Researcher: The binder covers a largely helical, partly hydrophobic surface on a DJ-1/PfpI domain-containing protein from Neognathae birds.

The target sequence is MTFISALHLIDCSFQGGFGVAKNLCSWAVDGKNCTVNEYVNSTLRAFHSAKKPIGLCCISPVLAAKVFPGCEVTVGQDKNIDGRFPDAETASAIAELGCKHICKDVSESHVDKANKIVTTCAFMCKAPLHEIFDGIGTMVEEVLKLA

The starting minibinder is QRPATEEEKEEVLESLIDLIFLALDRLLERFRKNKKGIKETFDQQIDEFEDILDQYDFGDFGPRIERYIRLHQEIVDRIVANQ

The predicted pose of the binder on its target:
Amino acid sequence: MTFISALHLIDCSFQGGFGVAKNLCSWAVDGKNCTVNEYVNSTLRAFHSAKKPIGLCCISPVLAAKVFPGCEVTVGQDKNIDGRFPDAETASAIAELGCKHICKDVSESHVDKANKIVTTCAFMCKAPLHEIFDGIGTMVEEVLKLA
Amino acid sequence: QRPATEEEKEEVLESLIDLIFLALDRLLERFRKNKKGIKETFDQQIDEFEDILDQYDFGDFGPRIERYIRLHQEIVDRIVANQ
């Protein structure tokens, strides 16, 4: 369980961003056609069925997009605005999976209230660290409201 | 009170966020392990951050650090209430 929340902070560092996606699913290699690790898949499904909130940051919102078709998530912007979102194509891949990508800035998060899924782009955005953590802070606040 | 360096600002914020995620995992019962001593451990960590806030001027980071301390305290309070 800890690896969904805490691991994504570590893996979203400048060199570890795809490490989590590769270890938890094959997104780094296969993109939207990736497979989600069975343990991660069953964990996410258990939380969702129990109406427990799920918080995901960085690249990990793609896990929710794979497991819960039709859910709402953010990985930031869908365009590389001012060079700040170098992986903006990830938003298009999420939309192609049948999910709703919600464009948010680095200091924001998005709440899918129906599914109790809260997401933020964090290190998917090239921004000062304090702005990244402002977005993470909003995600934590929304998770606490849903808990 | 001396100005905190950029590295000190980052280190405190990263440490506090890691502590918040750990506490949140405990609150949501993601760990099956015994919760004994969790409050004491978290309270000690918060005391250390409050001491750091008294010793250093974090400038614009000050309010952010205080926000995260409050978030952590809320999580700890919920853990205690669920025991």
């Amino acid at each position: 369980m800890t690896f969904i929340s805490a691991l994504h902070l570590i893996d979203c560092s400048f060199q570890g961003g795809f490490g989590v996606a590769k270890n938890l699913c094959s997104w780094a290699v296969d993109g939207k056609n990736c497979t989600v690790n069975e343990y991660v898949n069953s964990t996410l499904r258990a939380f969702h069925s129990a109406k427990k909130p799920i918080g995901l940051c960085c690249i990990s919102p793609v896990l929710a997009a794979k497991v819960f078709p039709g859910c709402e998530v953010t990985v930031g912007q869908d365009k590389n605005i001012d060079g700040r979102f170098p992986d903006a194509e990830t938003a298009s891949a999420i939309a192609e999976l049948g999910c709703k990508h919600i464009c948010k800035d680095v200091s924001e998060s998005h709440v899918d209230k129906a599914n109790k899924i809260v997401t933020t782009c964090a290190f998917m955005c090239k921004a000062p660290l304090h702005e990244i953590f402002d977005g993470i802070g909003t995600m934590v606040e929304e998770v606490l409201k849903l808990a | 009170q001396r100005p905190a360096t950029e590295e000190e600002k980052e280190e405190v914020l990263e440490s506090l966020i890691d502590l918040i995620f750990l506490a949140l995992d405990r609150l949501l019962e993601r760990f099956r392990k015994n919760k004994k001593g969790i409050k004491e451990t978290f309270d000690q960590q918060i005391d250390e951050f409050e001491d750091i806030l008294d010793q250093y001027d974090f400038g614009d980071f000050g309010p952010r650090i205080e926000r995260y301390i409050r978030l952590h305290q809320e999580i700890v309070d919920r853990i205690v209430a669920n025991q």

How do they meet?

Modeller: The binder's first and third helices lie against target residues from Leu129 to Leu144. All structures and binding outcomes here are predictions, with no measurements behind them.

Researcher: Each candidate alters the incumbent, the best binder so far. Third-helix Arg67 touches target Gly137 and forms a salt bridge with Glu141. With Arg67 to Ser, is binding predicted to drop?

Modeller: Yes, and no reliable pose emerges. Serine is short and uncharged, so losing the salt bridge is a likely cause.

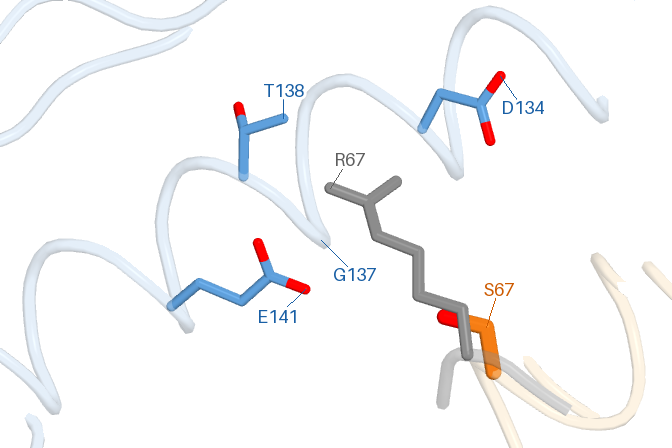
Arg67 to Ser, with the old side chain gray, the new one orange, and target residues, including Gly137 and Glu141, blue. Throughout, dashed lines are the polar contacts of just the one model drawn; the text follows the consensus of the predictions, so the two can differ.

Researcher: In that helix, Leu71 rests on target Glu141, while Arg78 touches target Leu144 and hydrogen-bonds to its backbone. Can Leu71 to Phe with Arg78 to Leu be regarded as beneficial?

Modeller: No, it is predicted to be detrimental, leaving the placement uncertain. Leucine's side chain cannot donate that hydrogen bond, though phenylalanine's bulk could also matter.

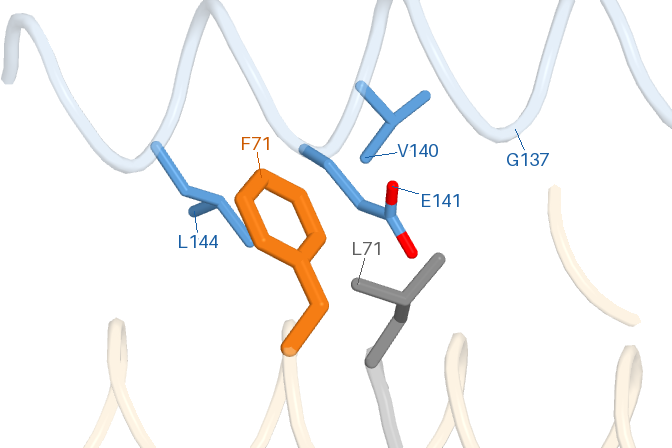
Leu71 to Phe, overlaid on the earlier pose, near target Val140, Glu141 and Leu144.

Researcher: Nearby Ile75 also contacts target Leu144. How does Leu71 to Ile with Ile75 to Val alter the interaction?

Modeller: The predicted interaction is diminished, with no dependable pose. Earlier branching at 71 or shorter reach at 75 may spoil the fit.

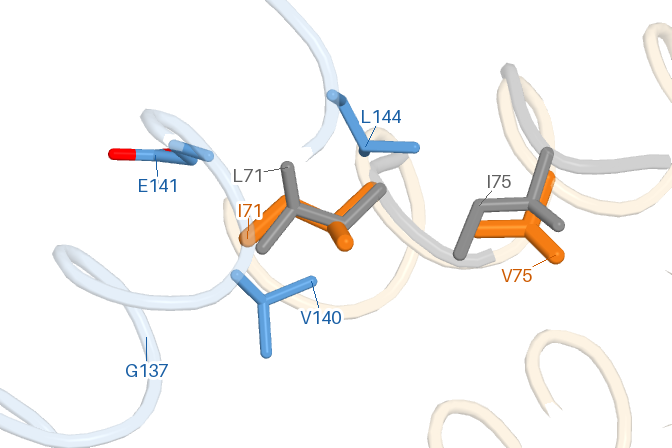
Leu71 to Ile and Ile75 to Val beside target Glu141 and Leu144.

Researcher: In the first helix, Leu13 meets target Phe133 and Ile20 meets target Val140. True or false: Leu13 to Asn with Ile20 to Pro would favor binding.

Modeller: False; it is expected to disfavor binding, and the docking is uncertain. Asparagine brings polarity to a hydrophobic contact and proline disrupts helices, so either could be responsible.

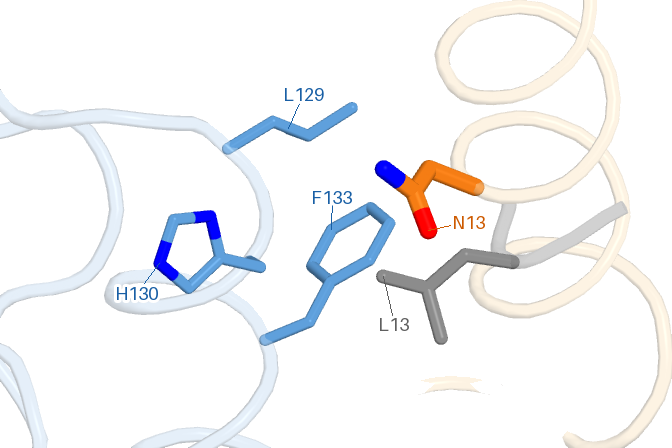
Leu13 to Asn, overlaid on the earlier pose, near target Leu129, His130 and Phe133.

Researcher: Is binding diminished with Leu13 to Phe and Ile75 to Met, at the contacts with target Phe133 and Leu144 respectively?

Modeller: Yes, predicted binding is diminished, without a trustworthy pose. Both positions remain hydrophobic, which suggests that shape matters too.

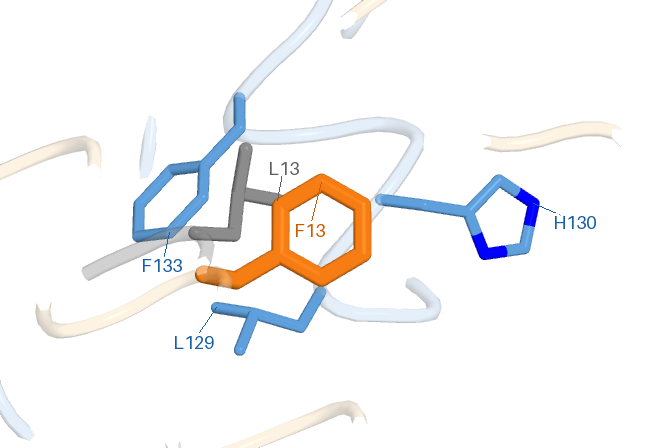
Leu13 to Phe, overlaid on the earlier pose, near target Leu129, His130 and Phe133.

Researcher: First-helix Asp25 and Glu29 have no lasting target contacts. Does Asp25 to Gln with Glu29 to Met hurt binding?

Modeller: No, it is predicted to help, and this becomes the incumbent. The binder shifts, Met29 reaches target Phe47, and binder Tyr68 hydrogen-bonds to the backbone of target Gly137. Gln25 remains unengaged. Added hydrophobic contact or reduced negative charge could explain the gain.

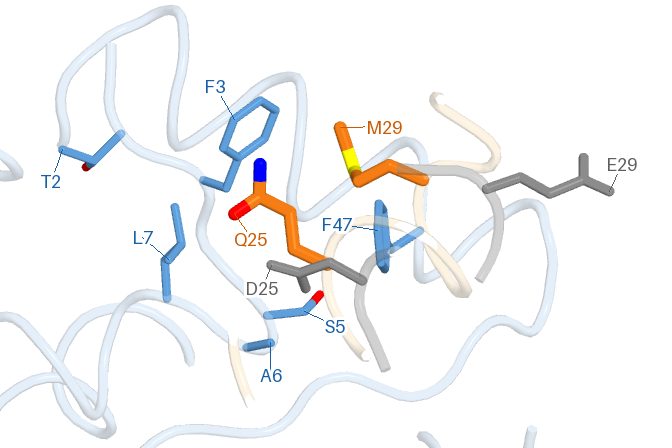
Asp25 to Gln and Glu29 to Met near target Phe3, Ser5 and Phe47.

Researcher: Arg67 still pairs with target Glu141, and Leu71 now touches target Val140 as well as Glu141. With Arg67 to Lys and Leu71 to Ile, is binding predicted to drop?

Modeller: Yes, it is. Lysine keeps the salt bridge but leaves target Gly137, and isoleucine loses target Val140 as the binder moves. Preserving charge and hydrophobicity apparently isn't enough.

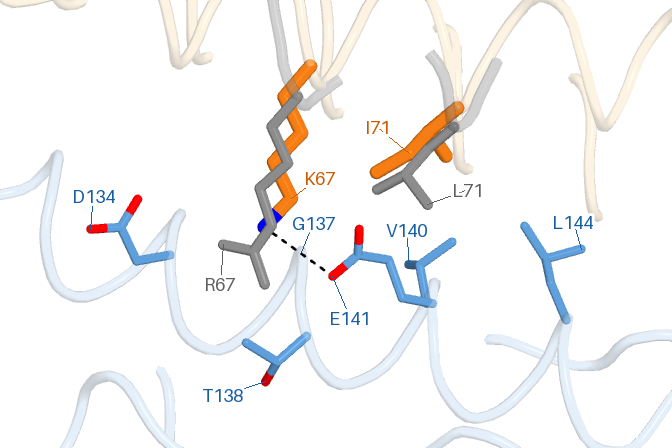
Arg67 to Lys and Leu71 to Ile near target Gly137, Val140 and Glu141.

Researcher: In the first helix, Glu14 grazes target Phe133 and Phe21 rests on target Ile136. Is Glu14 to Gln with Phe21 to Leu beneficial?

Modeller: Yes, it is predicted to be beneficial, and both replacements join the incumbent. Gln14 brushes target Phe123 and Leu129, while Leu21 keeps Ile136 and adds target His8. A smaller side chain at 21 may let the helix settle, though neutralizing 14 could contribute.

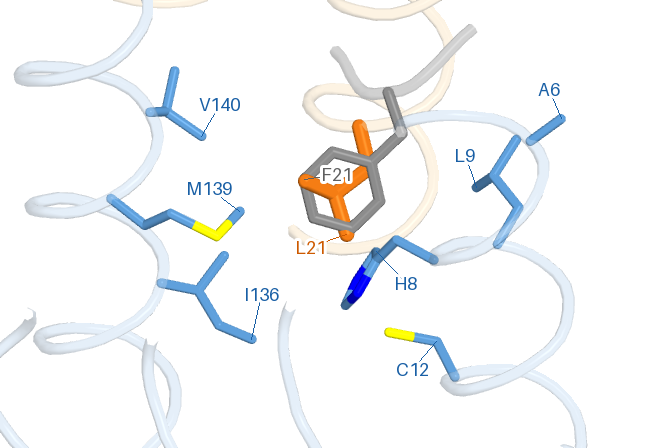
Phe21 to Leu near target His8, Ile136 and Met139.

Researcher: Third-helix Phe61 lies against target His130. How does Phe61 to Gln alter the interaction?

Modeller: The modelled interaction is diminished. Glutamine hardly reaches His130, and binder Leu13 and Leu16 lose target Leu129 and Phe133 respectively. The nonpolar ring probably steadies this end.

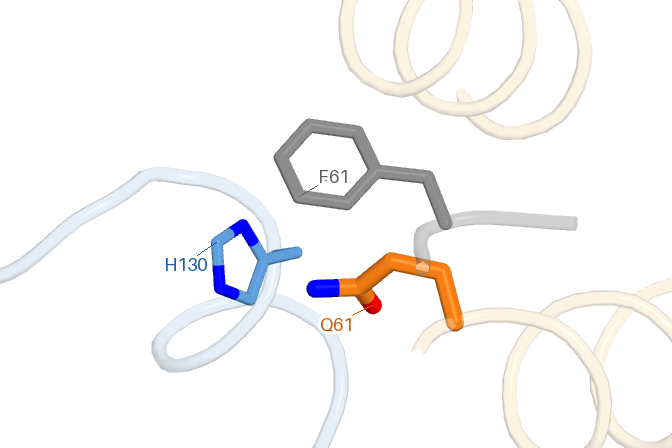
Phe61 to Gln beside target His130.

Researcher: True or false: Gln14 to Pro, at the light contact with target Phe123 and Leu129, plus Phe61 to Tyr, beside target His130, would favor binding.

Modeller: False; it is predicted to disfavor binding strongly. Pro14 meets target Phe133 and Tyr61 moves to target Leu129. Proline may distort the helix, but the added hydroxyl cannot be cleared of blame.

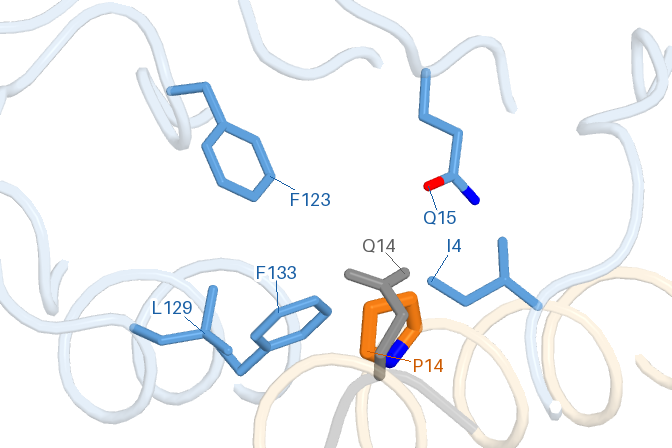
Gln14 to Pro near target Phe123, Leu129 and Phe133.

Researcher: Loop residue Phe31 has no persistent target contact, and Arg78 still holds target Leu144. Is binding diminished with Phe31 to Met and Arg78 to Tyr?

Modeller: Yes, greatly diminished in the prediction, with no credible pose. Tyrosine may not reproduce arginine's backbone hydrogen bond, though the loop replacement could also matter.

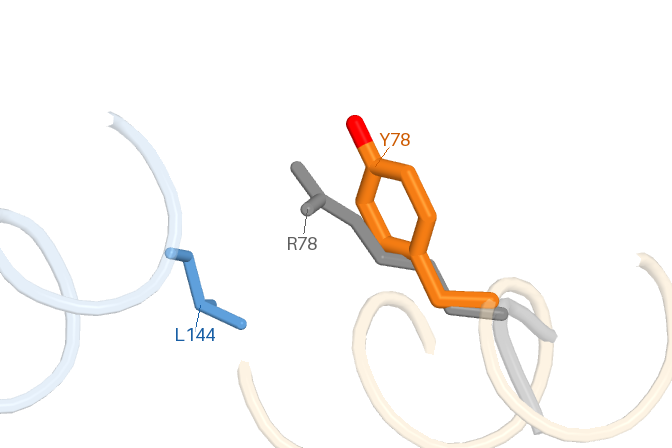
Arg78 to Tyr, overlaid on the earlier pose, beside target Leu144.

Researcher: Does Arg78 to Lys alone, at that same contact, hurt binding?

Modeller: Yes, it is predicted to hurt badly. Lysine only skims target Leu144, the hydrogen bond disappears, and the binder shifts. Charge is retained, so arginine's reach and guanidinium group probably matter.

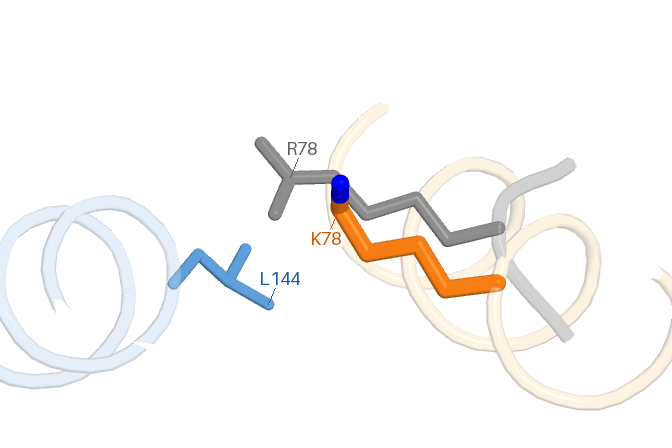
Arg78 to Lys beside target Leu144.

Researcher: Gln14 touches target Phe123 and Leu129 only lightly. With Gln14 to Ala, is binding predicted to drop?

Modeller: Yes, steeply. Ala14 sits on target Phe133, which binder Leu16 and Arg64 leave as the pose changes. Alanine suits helices, and glutamine's faint contacts don't explain so large a loss.

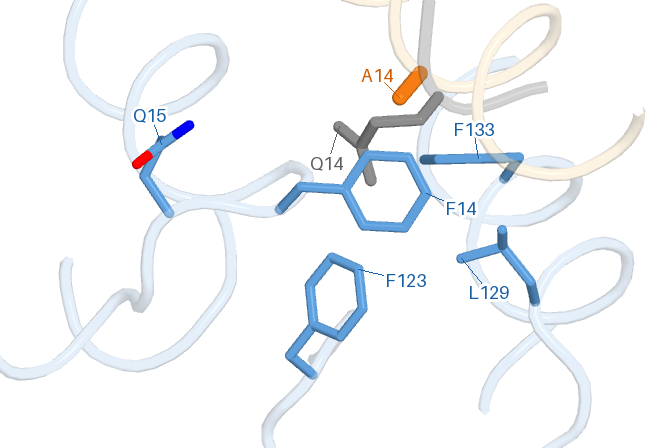
Gln14 to Ala near target Phe123, Leu129 and Phe133.

Researcher: Leu13 now contacts target Leu129, His130 and Phe133. Can Leu13 to Met be regarded as beneficial?

Modeller: Yes, the prediction improves, making this the incumbent. Met13 keeps Leu129 and His130 but releases Phe133. Binder Ile17 gains target Ile132 and binder Glu74 gains target Leu144, although Tyr68 on the binder loses its hydrogen bonds to the target backbone. A flexible, unbranched chain may ease the surrounding packing.

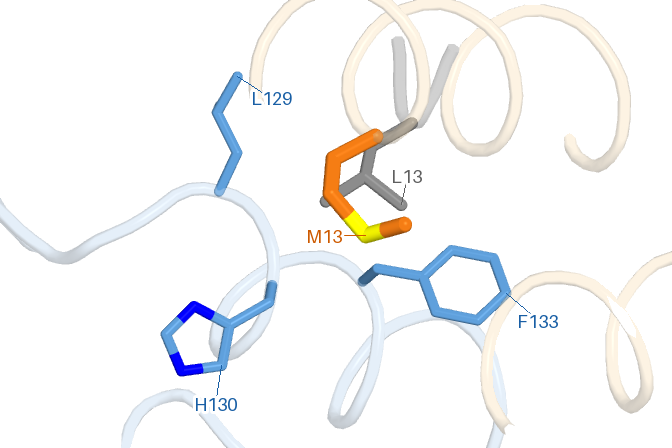
Leu13 to Met beside target Leu129, His130 and Phe133.

Researcher: First-helix Leu27 grazes target Leu144, and third-helix Glu74 rests against it. How does Leu27 to Phe with Glu74 to Ile alter the interaction?

Modeller: The predicted interaction is much diminished. Phe27 reaches target Ala147, Ile74 loses contact, and binder Met13 slips off target Leu129 and His130. Either replacement might displace the binder.

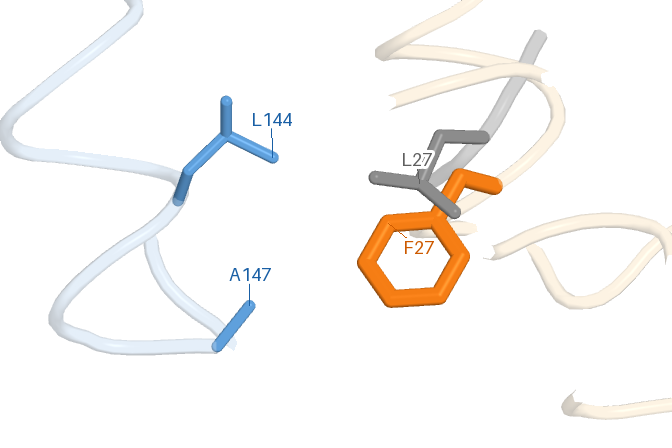
Leu27 to Phe near target Leu144 and Ala147.

Researcher: First-helix Arg26 and second-helix Phe42 make no regular target contact. True or false: Arg26 to Leu with Phe42 to Leu would favor binding.

Modeller: False; predicted binding is about the same, so the incumbent stays. The pose shifts, but neither leucine engages the target, which probably explains the indifference.

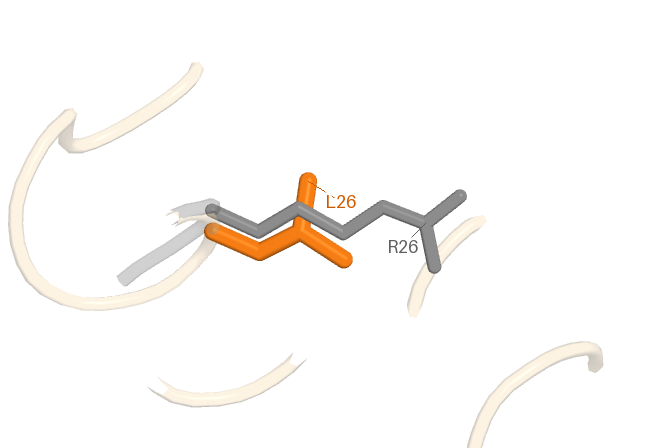
Arg26 to Leu, with no target residue close enough to draw.

Researcher: Second-helix Asp43 also lacks a steady contact. Is binding diminished with Asp43 to Asn?

Modeller: No, it is expected to stay level, and the replacement isn't kept. Asn43 remains off the interface, where this charge seems to matter little.

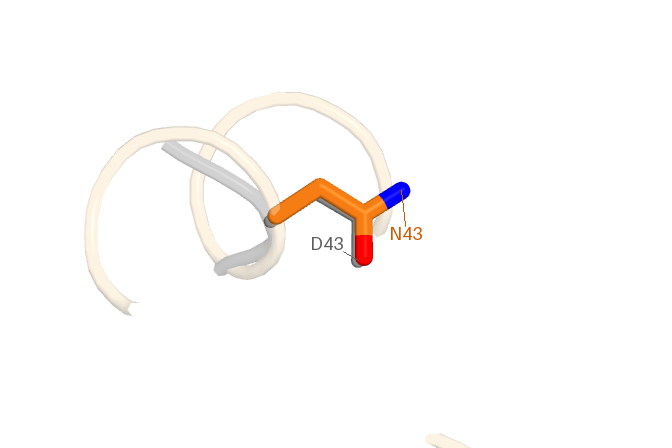
Asp43 to Asn, with no target residue close enough to draw.

Researcher: Met13 lies on target Leu129 and His130, while second-helix Lys36 has no stable contact. Does Met13 to Phe with Lys36 to Glu hurt binding?

Modeller: Yes, severely in the prediction. Phe13 spreads over target Phe123, Leu129, Phe133 and Ile136, but binder Ile17 loses target Ile132 and binder Leu21 loses Ile136. The ring may displace its neighbors, although the charge reversal at still unengaged 36 could contribute.

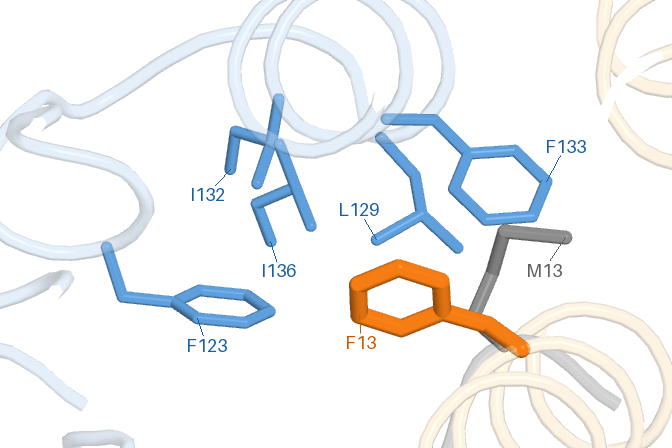
Met13 to Phe, with the old binder overlaid on the new pose, near target Phe123, Leu129, Phe133 and Ile136.

Researcher: Leu27 brushes target Leu144, and adjacent Leu28 contacts target Phe3, Phe47 and Val143. With Leu27 to Tyr and Leu28 to Tyr, is binding predicted to drop?

Modeller: No, it is predicted to stay level. Tyr27 skims target Phe47 and Ala147, and Tyr28 hydrogen-bonds to the backbone of target Pro53 and Gly55. Binder Leu24 loses target Val140 and Val143, so gains and losses may cancel. The incumbent stands.

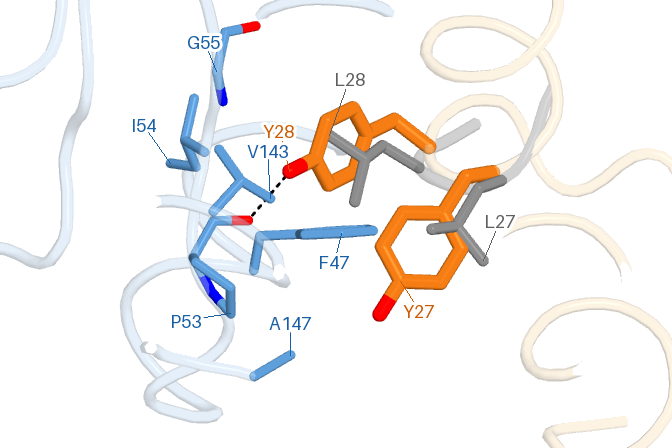
Leu27 to Tyr and Leu28 to Tyr, with the old binder overlaid on the new pose, near target Phe47, Pro53, Gly55 and Ala147.

Researcher: Which design is best overall?

Modeller: The one carrying Leu13 to Met, Glu14 to Gln, Phe21 to Leu, Asp25 to Gln and Glu29 to Met. It is predicted to bind far better than the start, with a confidently modelled interface.

Its sequence is QRPATEEEKEEVMQSLIDLILLALQRLLMRFRKNKKGIKETFDQQIDEFEDILDQYDFGDFGPRIERYIRLHQEIVDRIVANQ

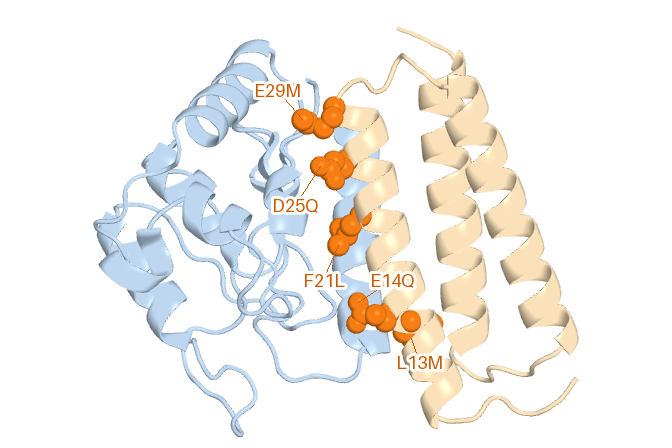
The final complex, with the target pale blue, the binder pale orange, and side chains differing from the start as orange spheres.

Researcher: What does this target want from a binder?

Modeller: The predictions favor an aliphatic face on the first helix: flexible Met13 against target Leu129 and His130, with Leu16, Ile17, Ile20, Leu21, Leu24 and Leu28 covering the patch around target Phe133, Ile136, Val140 and Val143. They favor Gln14 over alanine. Gln25 and Met29, supported only as a pair, end up against the target's N-terminal residues.

On the third helix, they favor Phe61 on target His130, Arg64 and Arg67 pairing with target Asp134 and Glu141, and Arg78 bonding to the backbone of target Leu144, with Leu71 and Ile75 retained. They disfavor serine at 67, glutamine at 61 and even lysine at 78. Helix prolines, phenylalanine at 13 and isoleucine at 71 also look best avoided, though each appears only alongside another replacement.